# Fitting a minibinder to a Chloroflexota restriction endonuclease domain-containing protein

This site poses a mixed chemical problem: a binder must cover aromatic and aliphatic side chains while accommodating acidic loops nearby. The target is a restriction endonuclease domain-containing protein from Chloroflexota. All structures and binding changes here are computed, not measured.

Target sequence: MVREIVDERQLSGAMSRPSAKVYEDAHLQAVRNIAEQLFPFPTPDYPHFRTFVNEPETEQKIYTNYGRELEPDIVVLQWPEKLPVMLAEVVTPDMLTDDNAENVWAIEARLEGVQFFLYVPAGHAAQAKRLLKKAKIKDVAVRTWRNITGLKTIDINPLR

Starting 63-residue minibinder: DLREIARGEGGREVLQEILDEVLEESRRLRRRLKKKGGKMTEADRKEKRRLNKEKKELIALLF

Folding the sequences together gives this model.
């Protein structure tokens, strides 16, 4: 359930740059919203999936096969085996950086048997695609998100 | 083709059934590997890669 809708103009970053606090609040709300609406596991249709949210505090870490620790915003495990099956990173405009793509998303996208979702703000899909291409990231489901004033919905548009 | 199934009537339900099968196959492979102390033959590696690829494609279509 989304308690407050973030103003899209603040997230676009055009003429007025939001403060770090505004981005942090927007990120937390977007993570909660996406997890609740799109990954509300377990459900009757997917009783063996369990969703964990690593915001505002870590609930479920995952590890690469060489021991690197990762804390994606949203983690879905196959239960009771506790095997990762999906993960999602939720991005505010300030997180659309080569550093994140190269040092975080590229690693997450390479996890075996795990589907990686990247949720980027509406209007930033082209920027996200350029970052992913530059970092040579394949096999990522890119989605867009925005809060719609007066409604608690997420507009999800898969890229291609 | 999984994408064509996704577009058809009842396609989501069919994809869910296929995903259930893939998850069960993955569980059987995991149990078999545990009995072998985690040692994988080349056949085991190929089966794991196939299951992982199909699982990811199904999840991307369903979610």
């Amino acid at each position: 359930m989304v308690r407050e809708i973030v103003d899209e103009r603040q997230l676009s970053g055009a003429m007025s740059r939001p403060s770090a606090k505004v981005y942090e609040d927007a990120h937390l709300q977007a993570v909660r919203n996406i997890a609740e609406q799109l990954f509300p596991f377990p459900t009757p249709d997917y009783p063996h999936f369990r969703t964990f949210v690593n915001e505002p505090e870590t609930e479920q870490k995952i590890y690469t096969n060489y021991g690197r620790e990762l804390e994606p915003d949203i983690v879905v495990l196959q239960w009771p085996e506790k095997l990762p099956v999906m993960l999602a990173e939720v991005v505010t405009p300030d997180m659309l950086t080569d550093d994140n793509a190269e040092n975080v998303w590229a690693i997450e996208a390479r996890l075996e048997g795990v589907q990686f979702f990247l949720y980027v703000p509406a209007g930033h899909a082209a920027q996200a695609k350029r970052l992913l291409k530059k970092a040579k990231i394949k096999d990522v489901a890119v989605r867009t998100w925005r809060n719609i004033t007066g409604l608690k919905t997420i507009d999800i548009n898969p890229l291609r | 083709d999984l994408r064509e199934i996704a577009r058809g009537e009842g396609g989501r339900e069919v994809l869910q059934e296929i995903l259930d099968e893939v998850l069960e196959e993955s569980r059987r492979l995991r149990r078999r590997l545990k009995k072998k102390g985690g040692k994988m033959t080349e056949a085991d590696r190929k089966e794991k890669r196939r299951l992982n690829k199909e699982k990811k494609e199904l999840i991307a279509l369903l979610f």

The binder engages the site through helices 2 and 3 and its final residue. Each candidate mutates the incumbent, the best design so far. Residues belong to the binder unless identified as the target's.

## Q16I, R27K, K53Q

On helix 2, Gln16 hydrogen-bonds to target Tyr46 and Arg27 rests against target Glu81. Gln53's predecessor, Lys53 on helix 3, has no lasting contact. In the model, these mutations seem to help binding, and all are carried forward.

Ile16 lies against target Asp45 and Tyr46, while Lys27 forms a salt bridge with target Glu81. Elsewhere, Lys48 pairs with target Glu112 and Arg30 reaches target Leu83. Packing and charge pairing may both contribute.

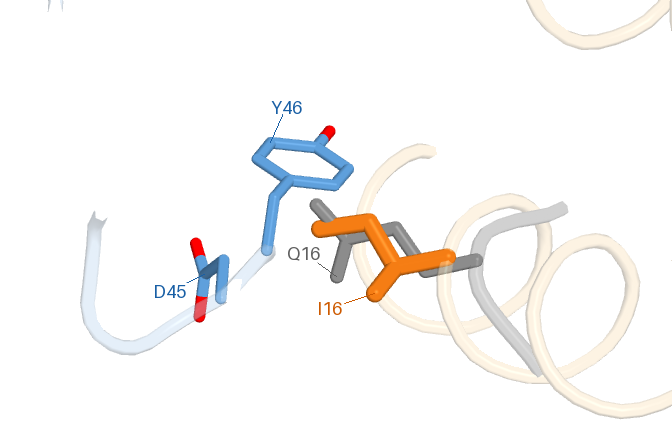
Q16I beside target Asp45 and Tyr46, with the old side chain gray, the new one orange and target residues blue. In every panel, a dashed line is a polar contact in that particular model; the discussion ignores those that don't recur across predictions.

## F63I

The terminal Phe63 sits among target Phe41, Tyr46, Phe49, Met86 and Phe117. Compared with the incumbent, the binder carrying F63I shows a large gain in predicted affinity and replaces it.

Ile63 trades target Phe49 for Phe39, and takes over from Ala60 a backbone hydrogen bond to target Arg143. Arg12 and Leu62 now reach target Tyr46. The compact, branched side chain probably seats better in this hydrophobic pocket.

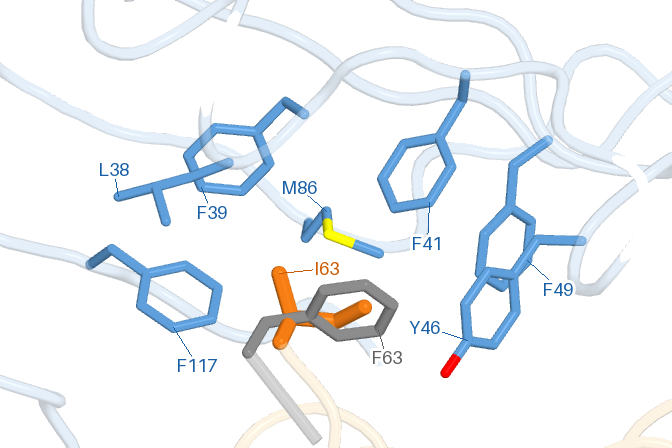
F63I among target Leu38, Phe39, Phe41, Tyr46, Phe49, Met86 and Phe117.

## R7E

Arg7, on helix 1, has no stable target contact. For the R7E variant, predicted affinity holds about steady, so the incumbent stays. Glu7 also finds no partner, which may explain why reversing the charge matters little.

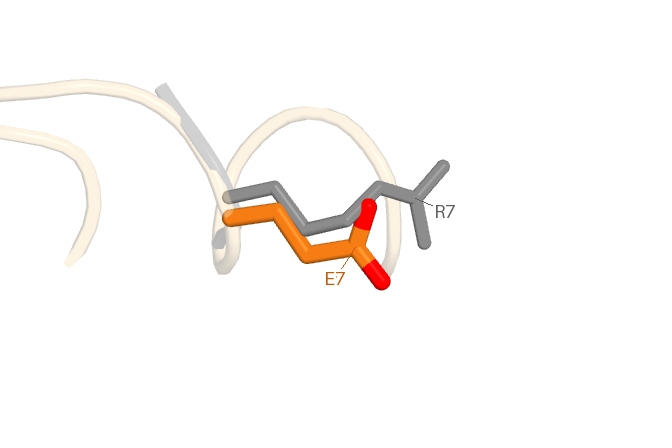
R7E, with no target residue close enough to draw.

## I16T, R30A, K56L

Ile16 touches target Asp45 and Tyr46, and Arg30 meets target Leu83. Lys56 lies along target Gly113 to Gln115 and pairs with target Asp139. After these mutations, the binder is expected to lose much affinity, and they are dropped.

Thr16 hydrogen-bonds to target Tyr46, but Ala30 loses contact and Leu56 cannot form the salt bridge. The missing charge pair is one plausible cause.

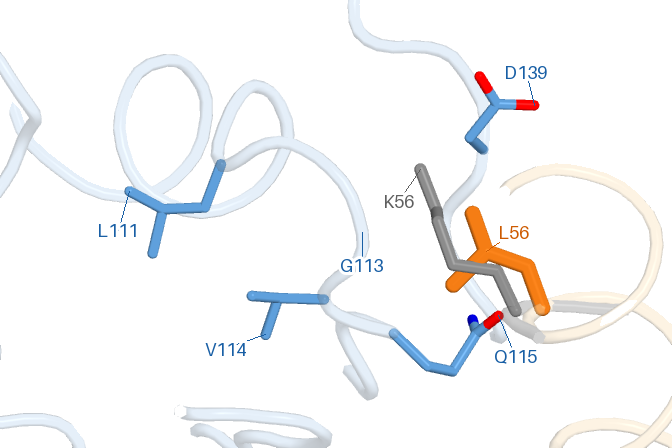
K56L beside target Gly113, Val114, Gln115 and Asp139.

## V14K, K39R, Q53R, I63Q

Val14, Lys39 and Gln53 lack persistent contacts, whereas Ile63 fills the pocket. Together the mutations seem to hurt predicted binding severely and are discarded. The model cannot place this candidate reliably. Putting a polar amide in a hydrophobic pocket is the likeliest cause.

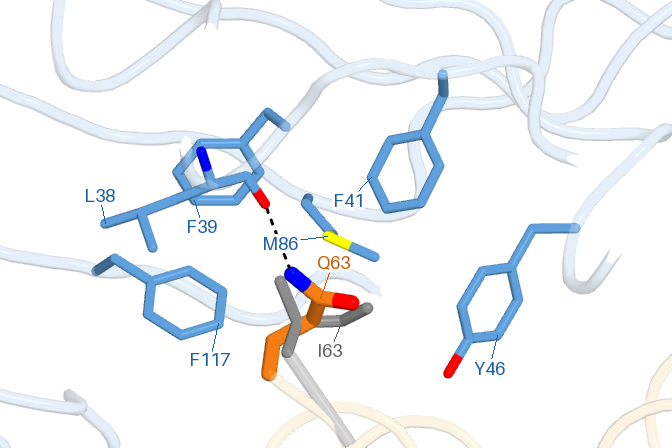
I63Q among target Phe39, Phe41, Tyr46, Met86 and Phe117.

## R12G, L23I, K48M, A60P

Arg12 hydrogen-bonds to target Tyr46, and Leu23 touches target His48 and Phe49. Lys48 and Ala60 only graze the target. Against the incumbent, this candidate shows a large loss of predicted affinity and is set aside.

No dependable binding geometry emerges, so contacts cannot explain the loss. Glycine and proline may destabilize the two binding helices.

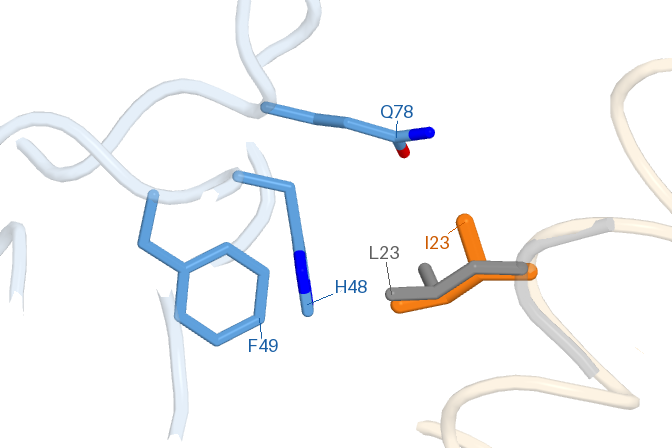
L23I laid onto the earlier design's pose, near target His48, Phe49 and Gln78.

## L23G, I59Q, L62S

Leu23 meets target His48 and Phe49, Ile59 covers target Val85, Met86, Gln115 and Phe117, and Leu62 touches target Tyr46. For this variant, predicted affinity declines sharply, and the incumbent stands. Its placement is uncertain, but all three mutations remove nonpolar surface that probably holds the interface together.

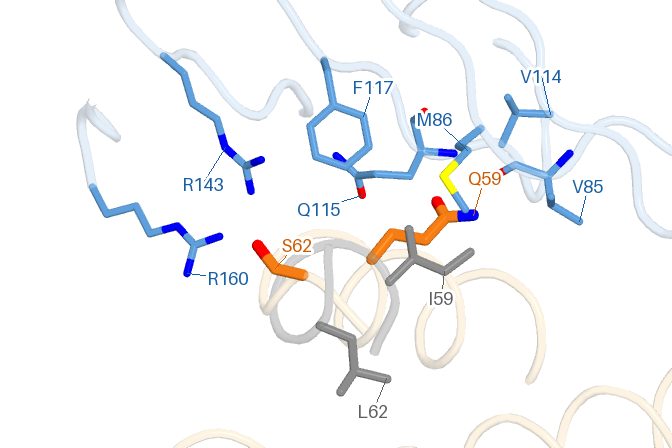
I59Q and L62S laid onto the earlier design's pose, near target Val85, Met86, Gln115 and Phe117.

## D20N, K27M, N52F, I63M

Asp20 brushes target His48, Lys27 pairs with target Glu81, Asn52 touches target Gly113, and Ile63 occupies the pocket. After these mutations, predicted affinity falls far below the incumbent's, and none is kept.

Asn20 hydrogen-bonds to the backbone of target Asp45, and Phe52 adds contact with target Glu112. However, Met27 forfeits the salt bridge, and Met63 loses target Phe39 and Arg143. The lost interactions apparently outweigh the new ones.

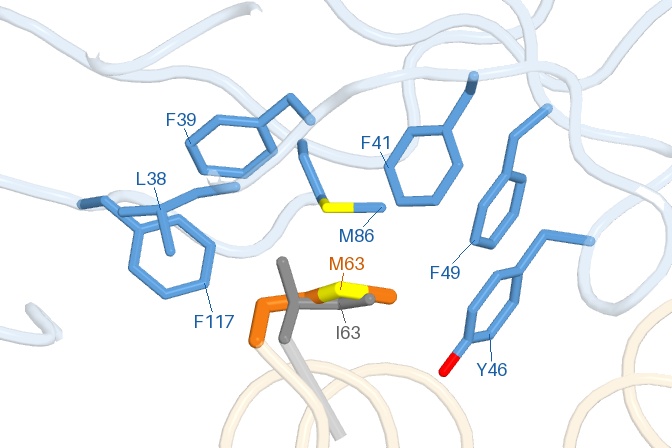
I63M among target Phe39, Phe41, Tyr46, Phe49, Met86 and Phe117.

## R3E, L23M, K34E, L58I

Leu23 rests on target His48 and Phe49, while Arg3, Lys34 and Leu58 have no regular partners. These mutations seem to help modelled binding, and the candidate becomes the incumbent.

Met23 keeps target Phe49 and exchanges target His48 for Gln78, while Ala60 regains its backbone hydrogen bond to target Arg143. The other new residues make no stable contact. Methionine's flexible reach may help, though its effect is not isolated.

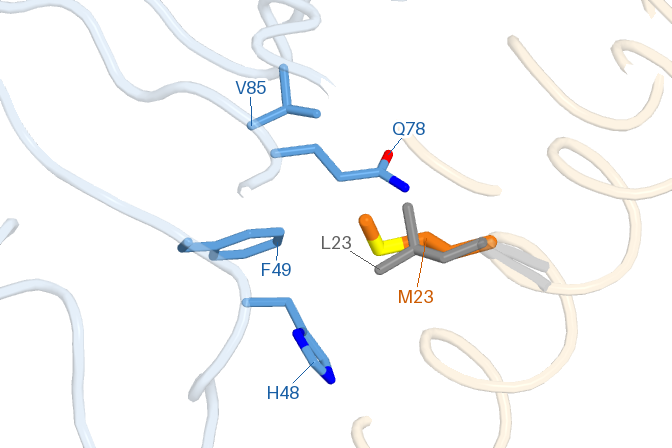
L23M beside target His48, Phe49, Gln78 and Val85.

## L19A, M23S, K27I

Along helix 2, Leu19 covers target Tyr46 and Phe49, Met23 meets target Phe49 and Gln78, and Lys27 pairs with target Glu81. Relative to the incumbent, this binder shows a large predicted loss of affinity and is dropped. Its position is unresolved, but shrinking two hydrophobic side chains and removing a charge plausibly loosens this helix's grip.

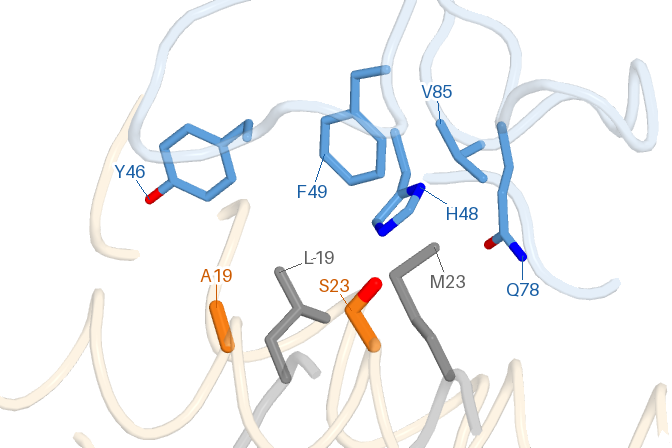
M23S and L19A near target Tyr46, His48, Phe49 and Gln78.

## L2Y, A6S, L62I

Leu2 and Ala6 on helix 1 lack lasting contacts, and Leu62 touches target Tyr46. For this variant, computed affinity is about unchanged, and the incumbent remains. Tyr2 and Ser6 stay unengaged, while Ile62 preserves the contact, suggesting that either isomer serves.

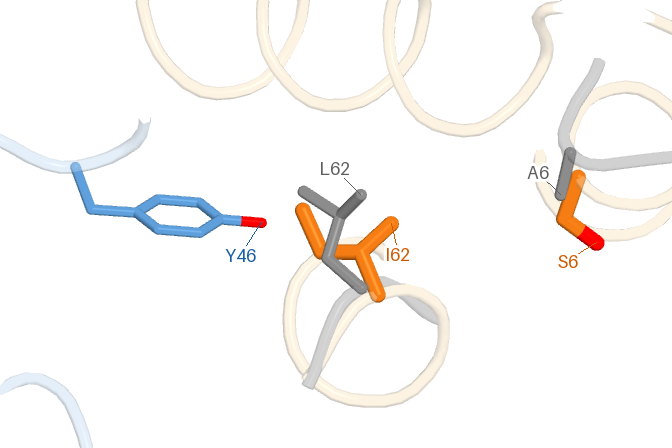
L62I and A6S, with target Tyr46.

## M23Q, K55H, I63W

Met23 touches target Phe49 and Gln78, Lys55 hydrogen-bonds to the backbone of target Gly113, and Ile63 fills the pocket. After these mutations, a large loss in affinity is predicted, so they are discarded. The model finds no convincing arrangement. Tryptophan may overfill the pocket, and Gln23 may cover the target's aromatic surface poorly.

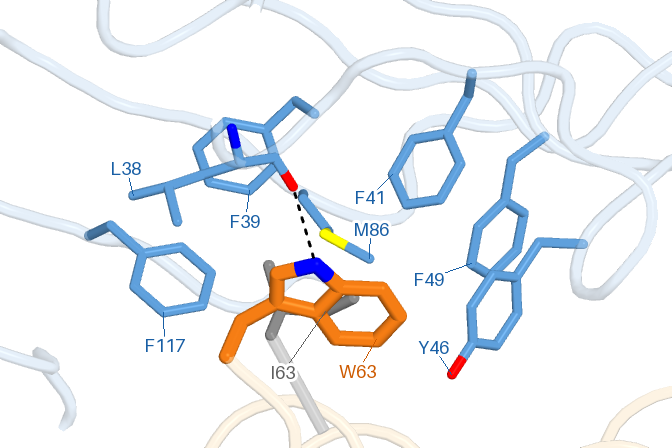
I63W among target Phe39, Phe41, Tyr46, Met86 and Phe117.

## L19M

Leu19 lies against target Tyr46 and Phe49. L19M seems to hurt predicted binding and is not kept. Met19 touches the same residues, so the contacts do not explain the decline. Leucine's branched shape may fit the rings more snugly.

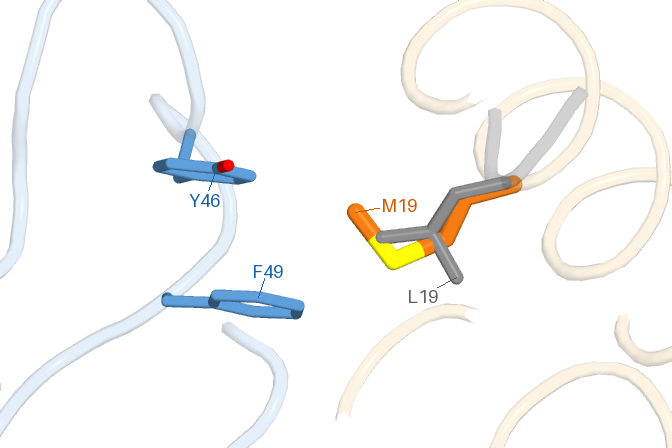
L19M beside target Tyr46 and Phe49.

## D44E

Asp44, on helix 3, has no persistent target partner. Compared with the incumbent, the D44E binder shows essentially no change in predicted affinity and is not adopted. Glu44 keeps the charge and likewise makes no stable contact.

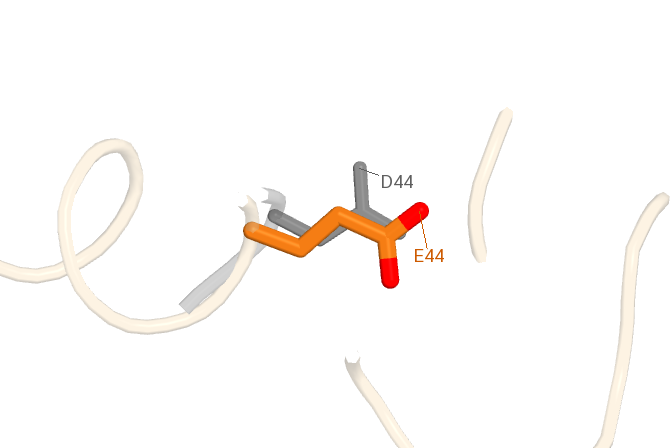
D44E, with no target residue near enough to draw.

## M23K, N52Y, A60T, I63V

Met23 meets target Phe49 and Gln78, Asn52 touches target Gly113, Ala60 hydrogen-bonds to target Arg143, and Ile63 occupies the pocket. For this variant, predicted affinity declines steeply, leaving the incumbent in place.

Without a trustworthy complex, explanations are tentative. Lys23 brings charge to an aromatic patch, and Val63 may underfill the pocket.

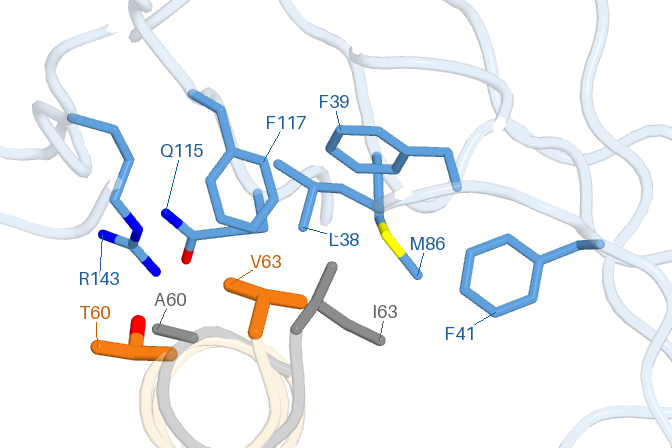
I63V and A60T laid onto the earlier design's pose, near target Phe39, Phe41, Met86, Phe117 and Arg143.

## I16L, L19Y, R30I, I63V

Ile16 and Leu19 both touch target Tyr46, Arg30 meets target Leu83, and Ile63 sits in the pocket. After these mutations, expected affinity is far below the incumbent's, and none is retained. The binding geometry is uncertain. Crowding by Tyr19 or looser packing by Val63 could contribute.

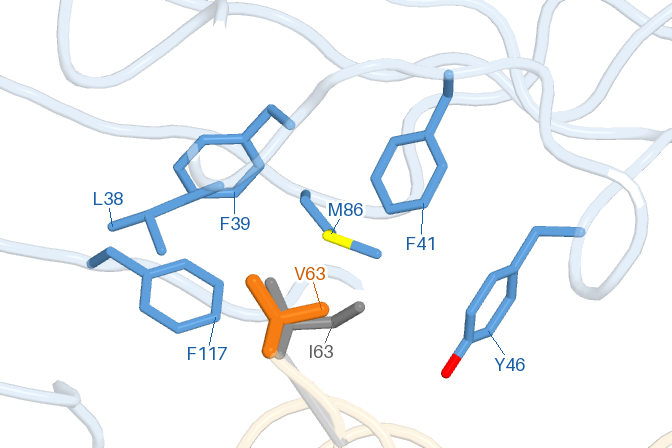
I63V among target Phe39, Phe41, Tyr46, Met86 and Phe117.

## Q16I, R27K, K53Q, F63I, R3E, L23M, K34E and L58I together

The best design carries these eight mutations. It is predicted to bind far better than the starting binder, and its interface is modelled with confidence.

Final sequence: DLEEIARGEGGREVLIEILDEVMEESKRLRRRLEKKGGKMTEADRKEKRRLNQEKKEIIALLI

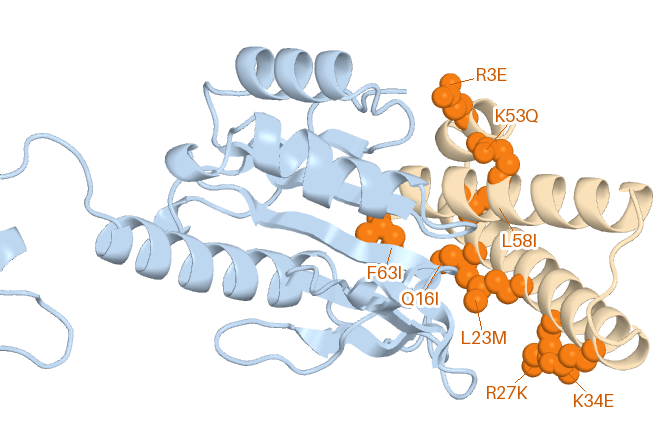
The whole final complex, with the target pale blue, the binder pale orange and side chains that differ from the start as orange spheres.

## What this target wants

The predictions favor a closely fitted hydrophobic center. The clearest preferences are isoleucine over phenylalanine at position 63, in the target's aromatic pocket, and leucine over methionine at 19, against target Tyr46 and Phe49. Ile16, Met23, Ile59 and either leucine or isoleucine at 62 complete this surface.

Around it, the favored design pairs Lys27, Lys48 and Lys56 with target Glu81, Glu112 and Asp139, respectively. Positions 7 and 44, outside the interface, tolerate the mutations tried.

The predictions disfavor small or polar replacements in the center, lost salt bridges, glycine or proline within the binding helices, and glutamine, methionine, tryptophan or valine at 63. These warnings come from combined mutations, so each individual penalty remains an inference.